The starting design was a 64-residue minibinder that lay with its third helix against a transthyretin-like family-containing protein from Strongyloides. Every structure and every effect on binding described here was computed, and none was measured.

Target sequence: MQSIGVRGILKCGNEPASNVHVKLIDEDRGPDSDDLLDSSYTDHDGKFQLSGHAYELTNIDVELHILHDCNNNGKTCQREWLIRIPEKYISQDREPKKFINLGTLNLEVELEQEDKECK

Starting design: QISAEEFFIYLLKKYESNSGSRTVIRRILKYFQAIEDDDDDLRKFYKILIIISASDFGLKLEEQ

Structure prediction before any mutation:
């Protein structure tokens, strides 16, 4: 039993980034193997908290996905951030020992490795 | 262009007494600890978090 908990606050410039889609994904290499551990939208203050667990025998490979439109100039494809969670933060229990506090993250920053997510 | 490490050291010196930057400073210290521990996943994780949060200080990292 492996579990993880993540929380943080998103903003776009000086404004809270509300209704931003955030997901915890257990990424596996095989087809149809990626598992959604948790999904939510940030609240009116830009806050989110995600937690999930998996029954896999091997170590899970957790990513936090943030799909947003901050400074996207009305484009149809959204900006997607993928933040890999270090395995030391994965608990070997059903419930995480503690939540990783990401603090305040400003979505206006352009990451060199960010992706686009087209519907 | 300066390295991420040079920029992080600059931030440590500039903001060492600023309570508003304490989270970023702690992440920079953990970043360098991850280098010393040869923990590549943790190093990459904190580098991204520092870059994302550095804009709160009115600073912008060079992309180049």
């Amino acid at each position: 039993m492996q579990s993880i908990g993540v929380r943080g606050i998103l903003k776009c410039g000086n404004e809270p980034a509300s209704n931003v889609h955030v997901k915890l994904i257990d990424e596996d290499r095989g087809p149809d193997s990626d598992d959604l551990l948790d999904s939510s939208y940030t609240d009116h203050d830009g806050k989110f908290q995600l937690s999930g667990h998996a029954y896999e025998l091997t170590n899970i490979d957790v990513e936090l996905h943030i799909l947003h439109d901050c400074n996207n100039n009305g484009k149809t494809c959204q900006r997607e951030w993928l933040i890999r969670i270090p395995e030391k933060y994965i608990s070997q229990d059903r419930e995480p020992k503690k939540f990783i506090n990401l603090g305040t993250l400003n979505l206006e920053v352009e990451l060199e490795q960010e992706d686009k997510e087209c519907k | 262009q300066i390295s991420a490490e040079e920029f992080f050291i600059y931030l440590l010196k500039k903001y060492e007494s600023n309570s508003g930057s304490r989270t970023v400073i702690r992440r920079i210290l953990k970043y360098f600890q991850a280098i010393e521990d040869d923990d590549d996943d943790l190093r990459k994780f904190y580098k991204i978090l520092i870059i994302i949060s550095a804009s709160d200080f009115g600073l912008k990292l060079e992309e180049q």

Along binder helix 3, L42 rested on the target's P86 and K88, F45 sat among its I83, P86, Y89 and L102, and Y46 hydrogen-bonded to its Y89. Further on, L49 touched target L102, I52 met target W81, L105, N106 and L111, S55 hydrogen-bonded to target N106, and D56 formed a salt bridge with target K11. From helix 2, R27 reached the backbone of target N101 and L102. Each mutant was made from the running best, initially this design, and all mutations were in the binder.

The first mutant combined R27I, at the arginine that hydrogen-bonded to the target backbone, with E63H, at a loop residue that grazed target E112. Predicted binding was about the same, and neither mutation was kept. The mutant could not be placed reliably on the target, so its contacts offered no explanation.

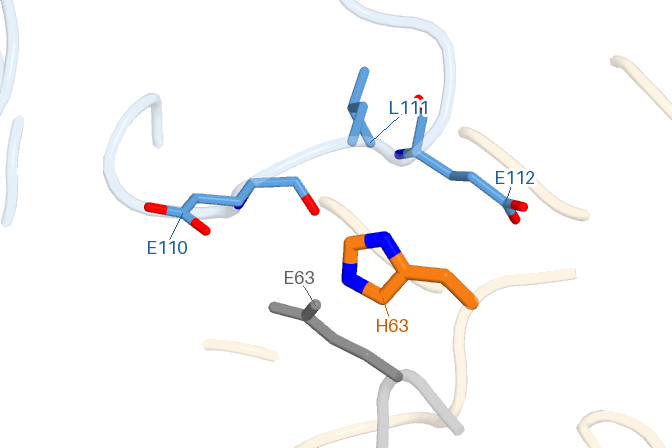
E63H near target E110, L111 and E112, with the old side chain in gray, the new one in orange and the target's residues in blue. The close-ups each come from a single predicted structure, whose polar contacts are dashed; the text goes by what most predictions agree on, which may be fewer bonds.

F45L and Y46F changed neighboring aromatics, one nestled among target I83, P86, Y89 and L102, the other hydrogen-bonded to Y89. The pair was computed to be unfavorable and was dropped. No dependable pose emerged. Leucine offers less surface than phenylalanine, and phenylalanine lacks tyrosine's hydroxyl, so either loss could have been responsible.

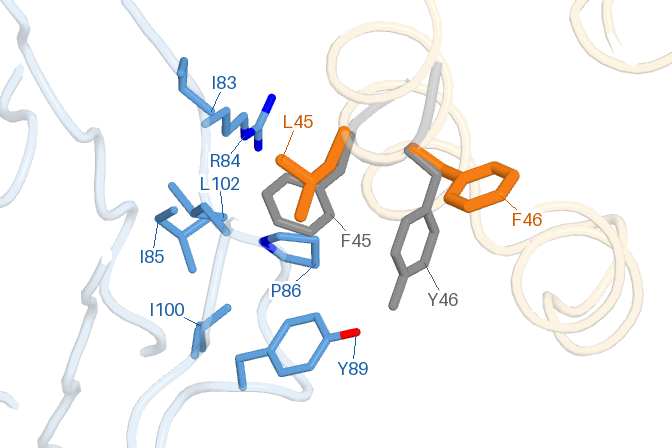
F45L and Y46F with target I83, P86, Y89 and L102.

R27H replaced the arginine at the backbone of target N101 and L102, while I52A shortened the side chain facing target W81, L105, N106 and L111. Predicted binding was stronger, and this became the running best. H27 lay against target L102 and hydrogen-bonded to its backbone. A52 still touched W81 and L105 and now made a backbone-to-backbone hydrogen bond with target N106, while binder I48 and L49 gained contacts with target L111 and L105, respectively. The smaller side chain may have let the helix settle closer, though neither mutation was tested alone.

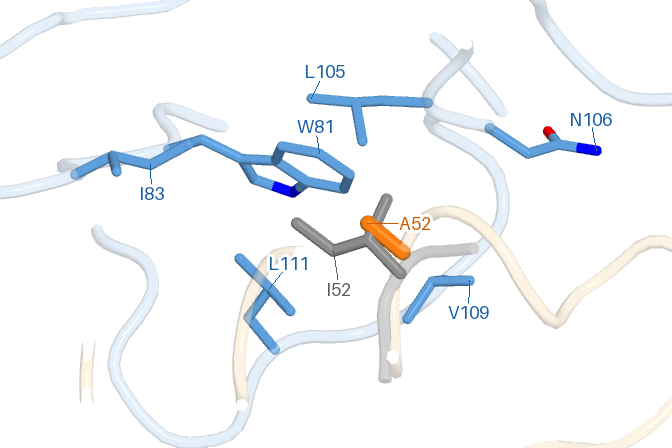
I52A with target W81, L105, N106 and L111.

Next, D41R reversed a charge that paired with target R84, and L49F enlarged the leucine lying on target L102 and L105. Together they were expected to hurt badly and were discarded. The binder's position became uncertain. Repulsion between the arginines was one plausible cause, and a ring too bulky for the leucine's place was another.

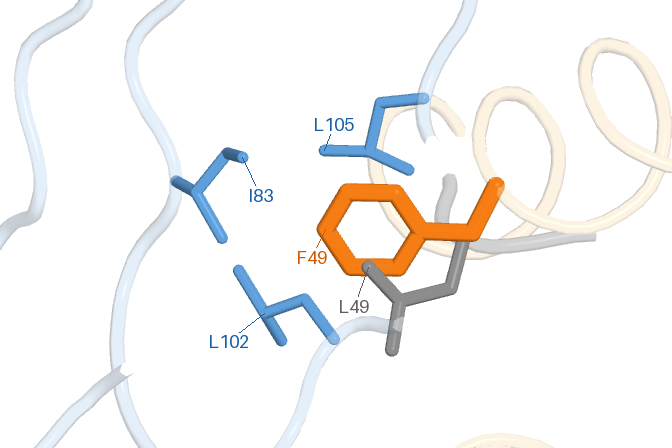
L49F with target I83, L102 and L105.

A52R, at the alanine against target W81, L105 and N106, came with E63Q, at the glutamate touching target E112. Predicted binding was far weaker, and the running best stood. There was no trustworthy pose to inspect, but a long, charged arginine would probably fit poorly where the two backbones met beside nonpolar side chains. A contribution from E63Q could not be excluded.

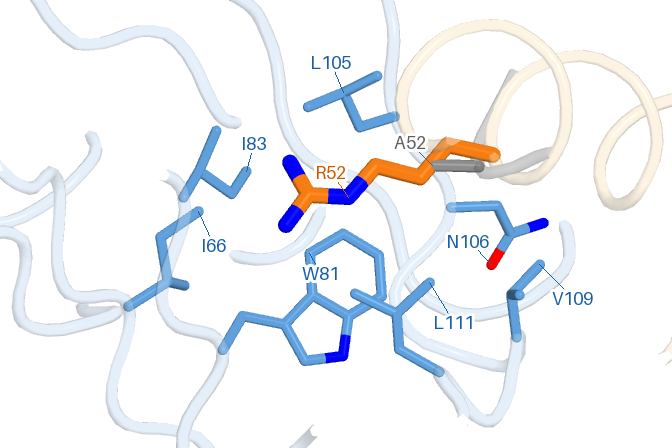
A52R laid onto the earlier design's pose, with target W81, I83, L105 and N106.

D56E lengthened by one carbon the acid that paired with target K11. It made no appreciable difference to predicted binding and was not adopted. E56 preserved the salt bridge and also touched target T104, suggesting that the site had room for a longer acid but gained little from it.

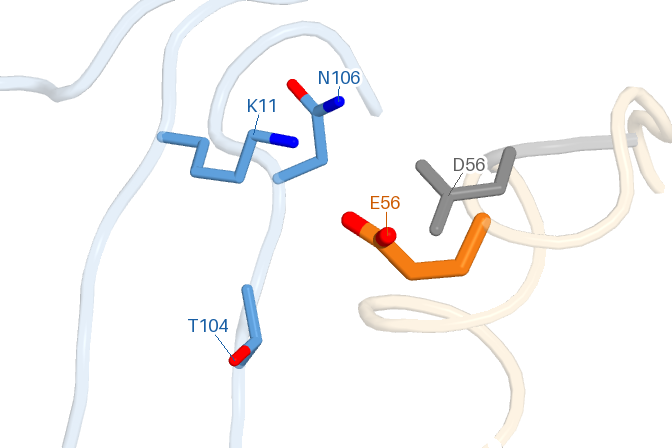
D56E with target K11, T104 and N106.

A52P put proline in place of the alanine that touched target W81 and L105 and shared a backbone hydrogen bond with N106. It was expected to hurt severely, so alanine stayed. The model gave no reliable placement. Proline lacks a backbone amide hydrogen and tends to bend helices, so it probably distorted helix 3 just where it pressed against the target.

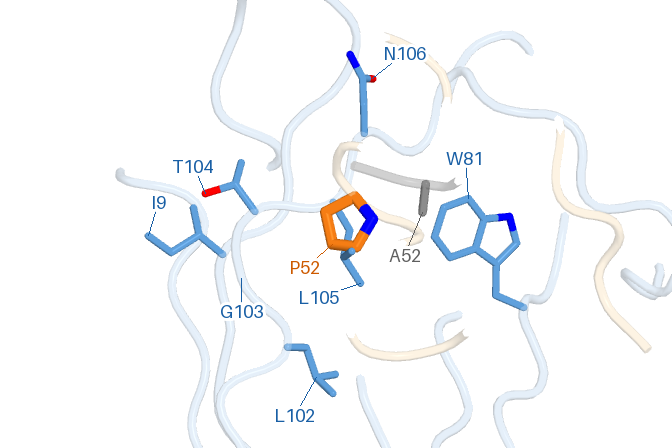
A52P laid onto the earlier design's pose, with target W81, L105 and N106.

D56N turned the acidic partner of target K11 into a neutral amide of similar size. This was computed to be highly favorable, and the mutant became the running best. In place of the salt bridge, N56 hydrogen-bonded to target N106 and the backbone of T104. Binder S55 switched its hydrogen bond from target N106 to E108, and H27 switched from the backbone of target L102 to that of N101. Unlike a carboxylate, an amide can donate hydrogen bonds as well as accept them, and that likely suited this target strand better than a charge did.

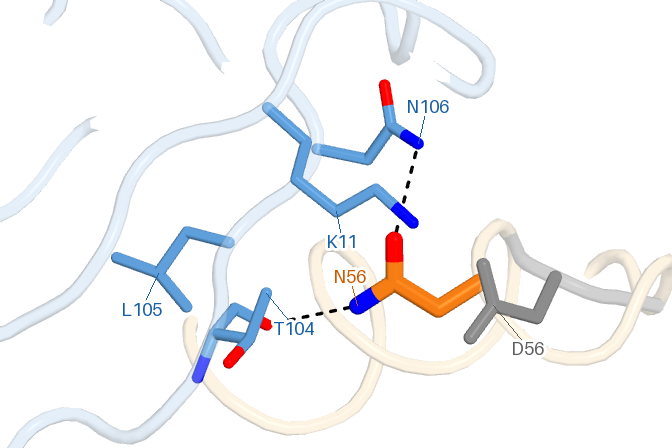
D56N with target K11, T104, L105 and N106.

L42D introduced an acid where leucine rested on target P86, K88 and Y89. Predicted binding was weaker, and leucine was retained. D42 formed a salt bridge with K88 and a hydrogen bond with Y89 but no longer touched P86. Nearby, binder D39 also paired with target K88, binder D41 reached target P86, and binder F45 reached target I85. These additions may not have repaid the loss of leucine's nonpolar surface and the cost of drawing an acid out of water.

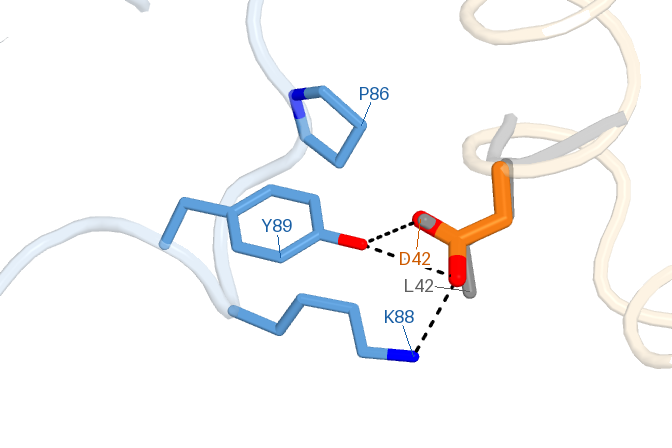
L42D with target P86, K88 and Y89.

One mutant joined L49Q, at the leucine on target L102 and L105, with N56A, at the amide bonded to target T104 and N106, and E63R, beside target E112. The combination was computed to be very unfavorable and was set aside. Q49 kept only L102, A56 touched T104 without either hydrogen bond, and R63 had no lasting partner. Binder H27 also lost its hold on target N101 and L102. Removing both nonpolar packing and hydrogen bonds plausibly outweighed a few new contacts elsewhere, though each mutation's share was unknown.

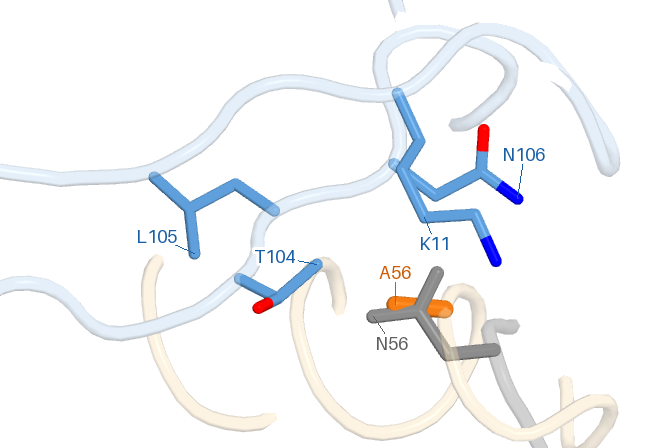
N56A with target K11, T104, L105 and N106.

Y10F, away from the interface, was combined with S55H, at the serine touching target N106 and hydrogen-bonded to E108, and E63K, next to target E112. Predicted binding was much weaker, and none was carried forward. H55 retained the serine's contacts and added target V109, while F10 and K63 made no consistent contact. Binder H27 lost its hydrogen bond to target N101. The larger histidine might have shifted the binder, but the contacts did not readily explain so large a drop.

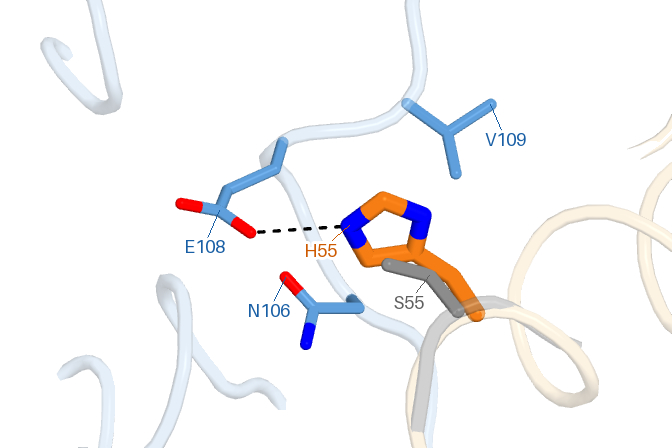
S55H with target N106, E108 and V109.

E16P changed a loop residue with no regular target partner, I51K replaced an isoleucine that brushed target V109 and L111, and E63K again reversed the negative charge near target E112. This set was expected to help, and all three mutations entered the running best. K51 lay against V109, K63 formed a salt bridge with E112, and P16 stayed off the interface. Exchanging repulsion for attraction was a plausible benefit, and proline may have stiffened its loop. Still, E63K had formed no such bridge in the preceding mutant, and no single mutation could be credited.

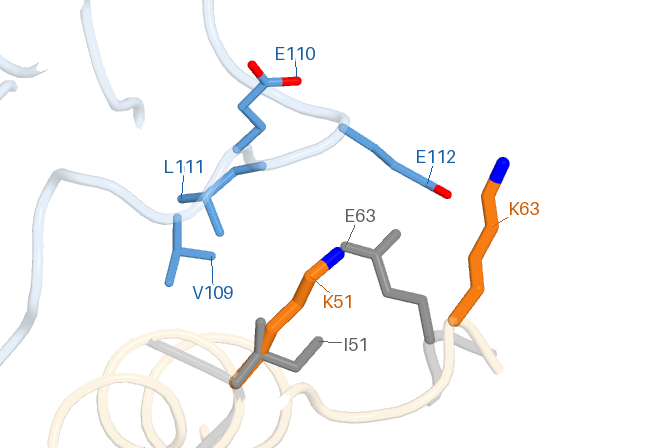
I51K and E63K with target V109, E110, L111 and E112.

N18D, in a loop clear of the target, and T23L, at a threonine skimming target N101 and G103, accompanied L42D, at the leucine on target P86, K88 and Y89. Predicted binding was essentially unchanged, and the running best remained. L23 touched N101, and D18 found no partner. D42 kept only K88, now as a salt bridge, and binder D39, D41 and F45 gained the same contacts as with L42D alone. The accompanying mutations or the updated running best may have offset the earlier cost of aspartate.

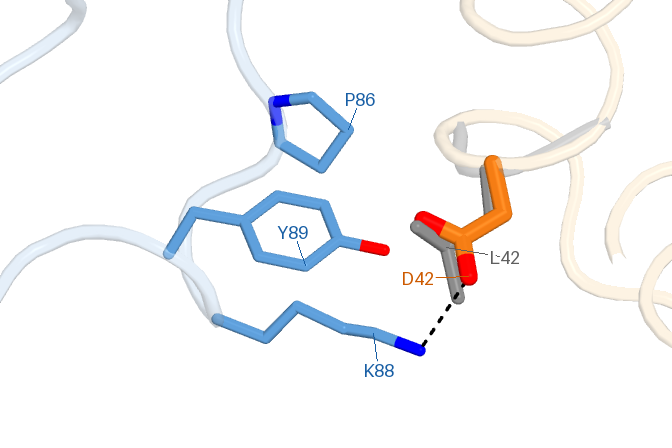
L42D beside target P86, K88 and Y89.

Aromatic rings went into three sites with A52Y, N56W and K63Y. The alanine had met target W81, L105 and N106, the asparagine had bonded to target T104 and N106, and the lysine had paired with target E112. The result was computed to be strongly unfavorable and was rejected. With no credible pose, the cause could only be inferred: large rings at 52 and 56 probably held the helix away from the target strand, and tyrosine at 63 could not supply a salt bridge.

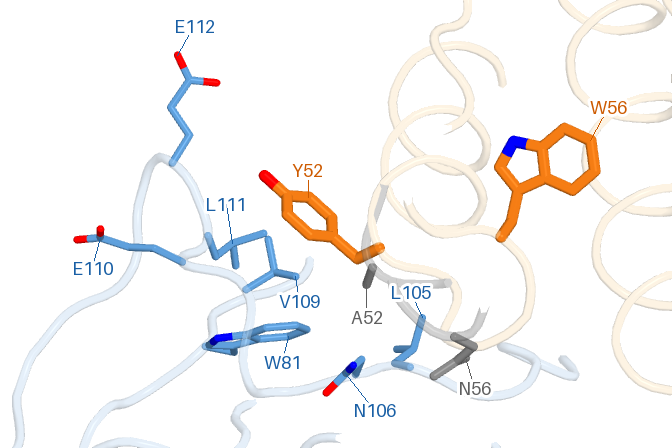
A52Y and N56W with target W81, L105, N106 and L111.

F7L, at a helix 1 residue outside the interface, was tried with T23L, at the fringe near target N101 and G103, and L42D, on the target's P86, K88 and Y89 patch. The set was expected neither to help nor to hurt, and it was not kept. L7 stayed clear of the target, and L23 only grazed it. D42 paired with K88 and hydrogen-bonded to Y89, with the same neighboring gains as before. Polar contacts seemed to have roughly replaced nonpolar ones.

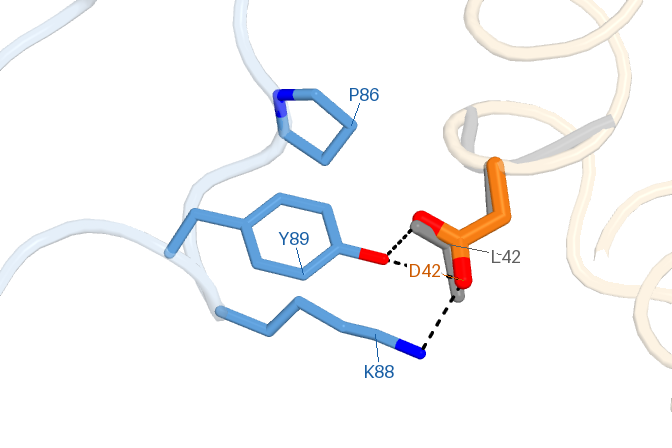
L42D and the surrounding target residues P86, K88 and Y89.

L42W and L49E replaced two leucines, the first on target P86, K88 and Y89, the second on target L102 and L105. Predicted binding fell sharply, so both leucines stayed. The binder could not be positioned with any certainty. A charge against two target leucines would likely be costly to bury, although the bulk of tryptophan could also have interfered.

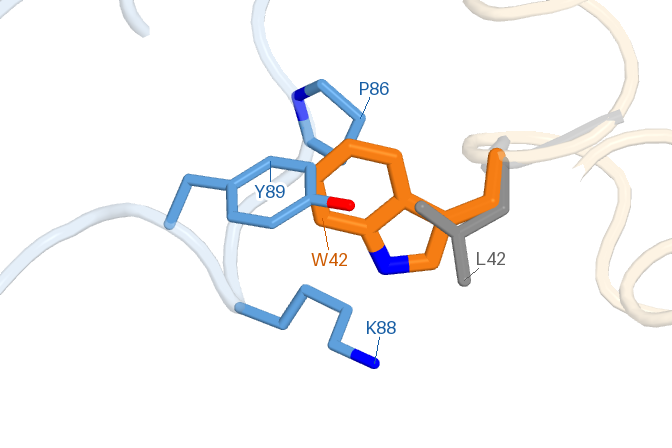
L42W laid onto the earlier design's pose, with target P86, K88 and Y89.

Y10F, still remote from the target, was combined with K51F, at the lysine on target V109, and S55K, at the serine against target N106 and E108. These were expected to hurt greatly and were left out. F10 made no contact, F51 only brushed V109, and K55 touched N106 and E108 without the serine's hydrogen bond. Binder Y46 also lost its packing against target Y89. As with histidine, a larger residue at 55 may have fitted poorly, but the change at 51 could equally have mattered.

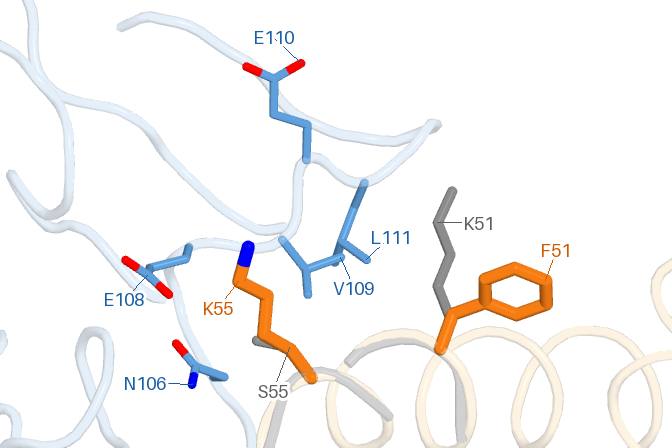
S55K and K51F with target N106, E108, V109 and L111.

Y46K exchanged the tyrosine that both lay against and hydrogen-bonded to target Y89 for a flexible, positive side chain. Predicted binding was far weaker, and tyrosine was retained. No convincing pose was found. Losing the ring and its hydroxyl probably removed an anchor, and the nearby target K88 may have repelled the new charge.

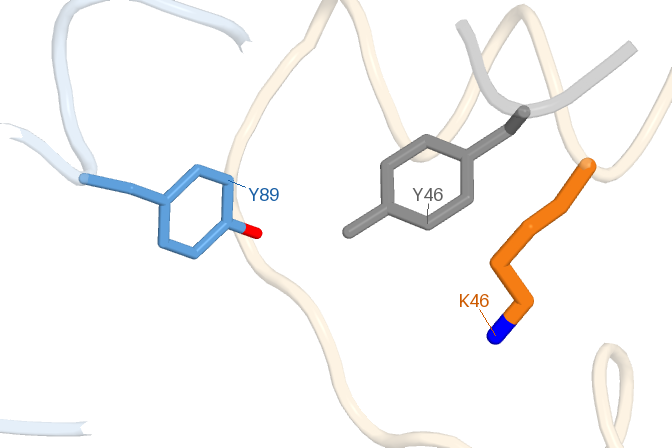
Y46K with target Y89.

G20D, at a helix 2 glycine with no persistent target contact, was paired with L42D, at the leucine covering target P86, K88 and Y89. The computed effect was about neutral, leaving the running best in place. D20 just reached target T104, while D42 touched Y89 and formed its salt bridge with K88. Binder D39, D41 and F45 again gained contacts. Aspartate at 42 thus appeared tolerable in some settings, without any sign of an advantage.

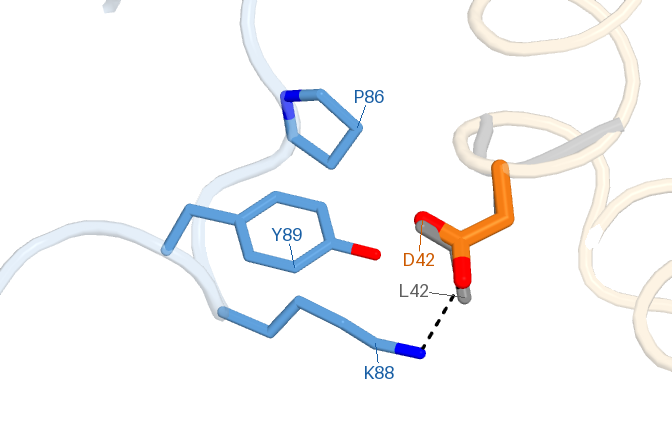
L42D facing target P86, K88 and Y89.

The best design overall carried E16P, R27H, I51K, I52A, D56N and E63K. Its predicted binding was far stronger than that of the starting design, and its interface was modelled with confidence.

Final design: QISAEEFFIYLLKKYPSNSGSRTVIRHILKYFQAIEDDDDDLRKFYKILIKASASNFGLKLEKQ

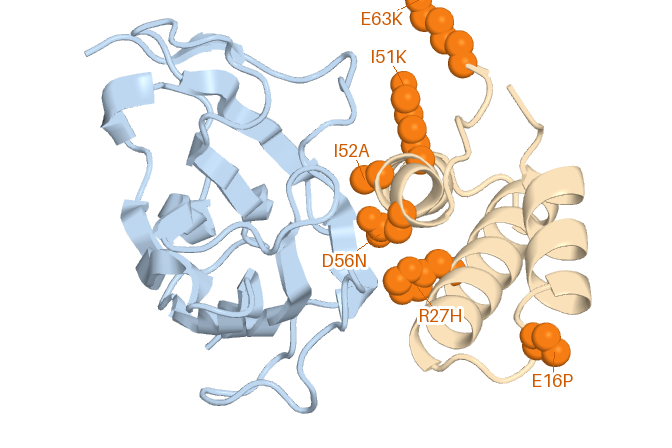
The whole final complex, with the target in pale blue, the binder in pale orange and the side chains that differ from the start as orange spheres.

For this target, the predictions favored a helix with a nonpolar face: binder L42, F45 and Y46 around target P86 and Y89, I48 on target I83 and L111, and L49 on target L102 and L105. They favored a small, helix-compatible alanine at 52, close to target W81 and N106, followed by compact, neutral hydrogen-bonding residues, with serine at 55 for target E108 and asparagine at 56 for target T104 and N106. That asparagine gave the clearest gain attributable to one mutation. Around the edges, the preferred design had H27 at the backbone of target N101, D41 paired with target R84, K51 on target V109 and K63 paired with target E112.

The predictions argued directly against proline at 52 and lysine at 46. With less certainty, because other mutations came along, they also disfavored bulky residues at 52, 55 and 56, polar or aromatic replacements for L49, and trimming the aromatic pair at 45 and 46. A salt bridge was not enough to improve predicted binding: leucine did at least as well as an acid at 42, and a neutral amide did far better at 56.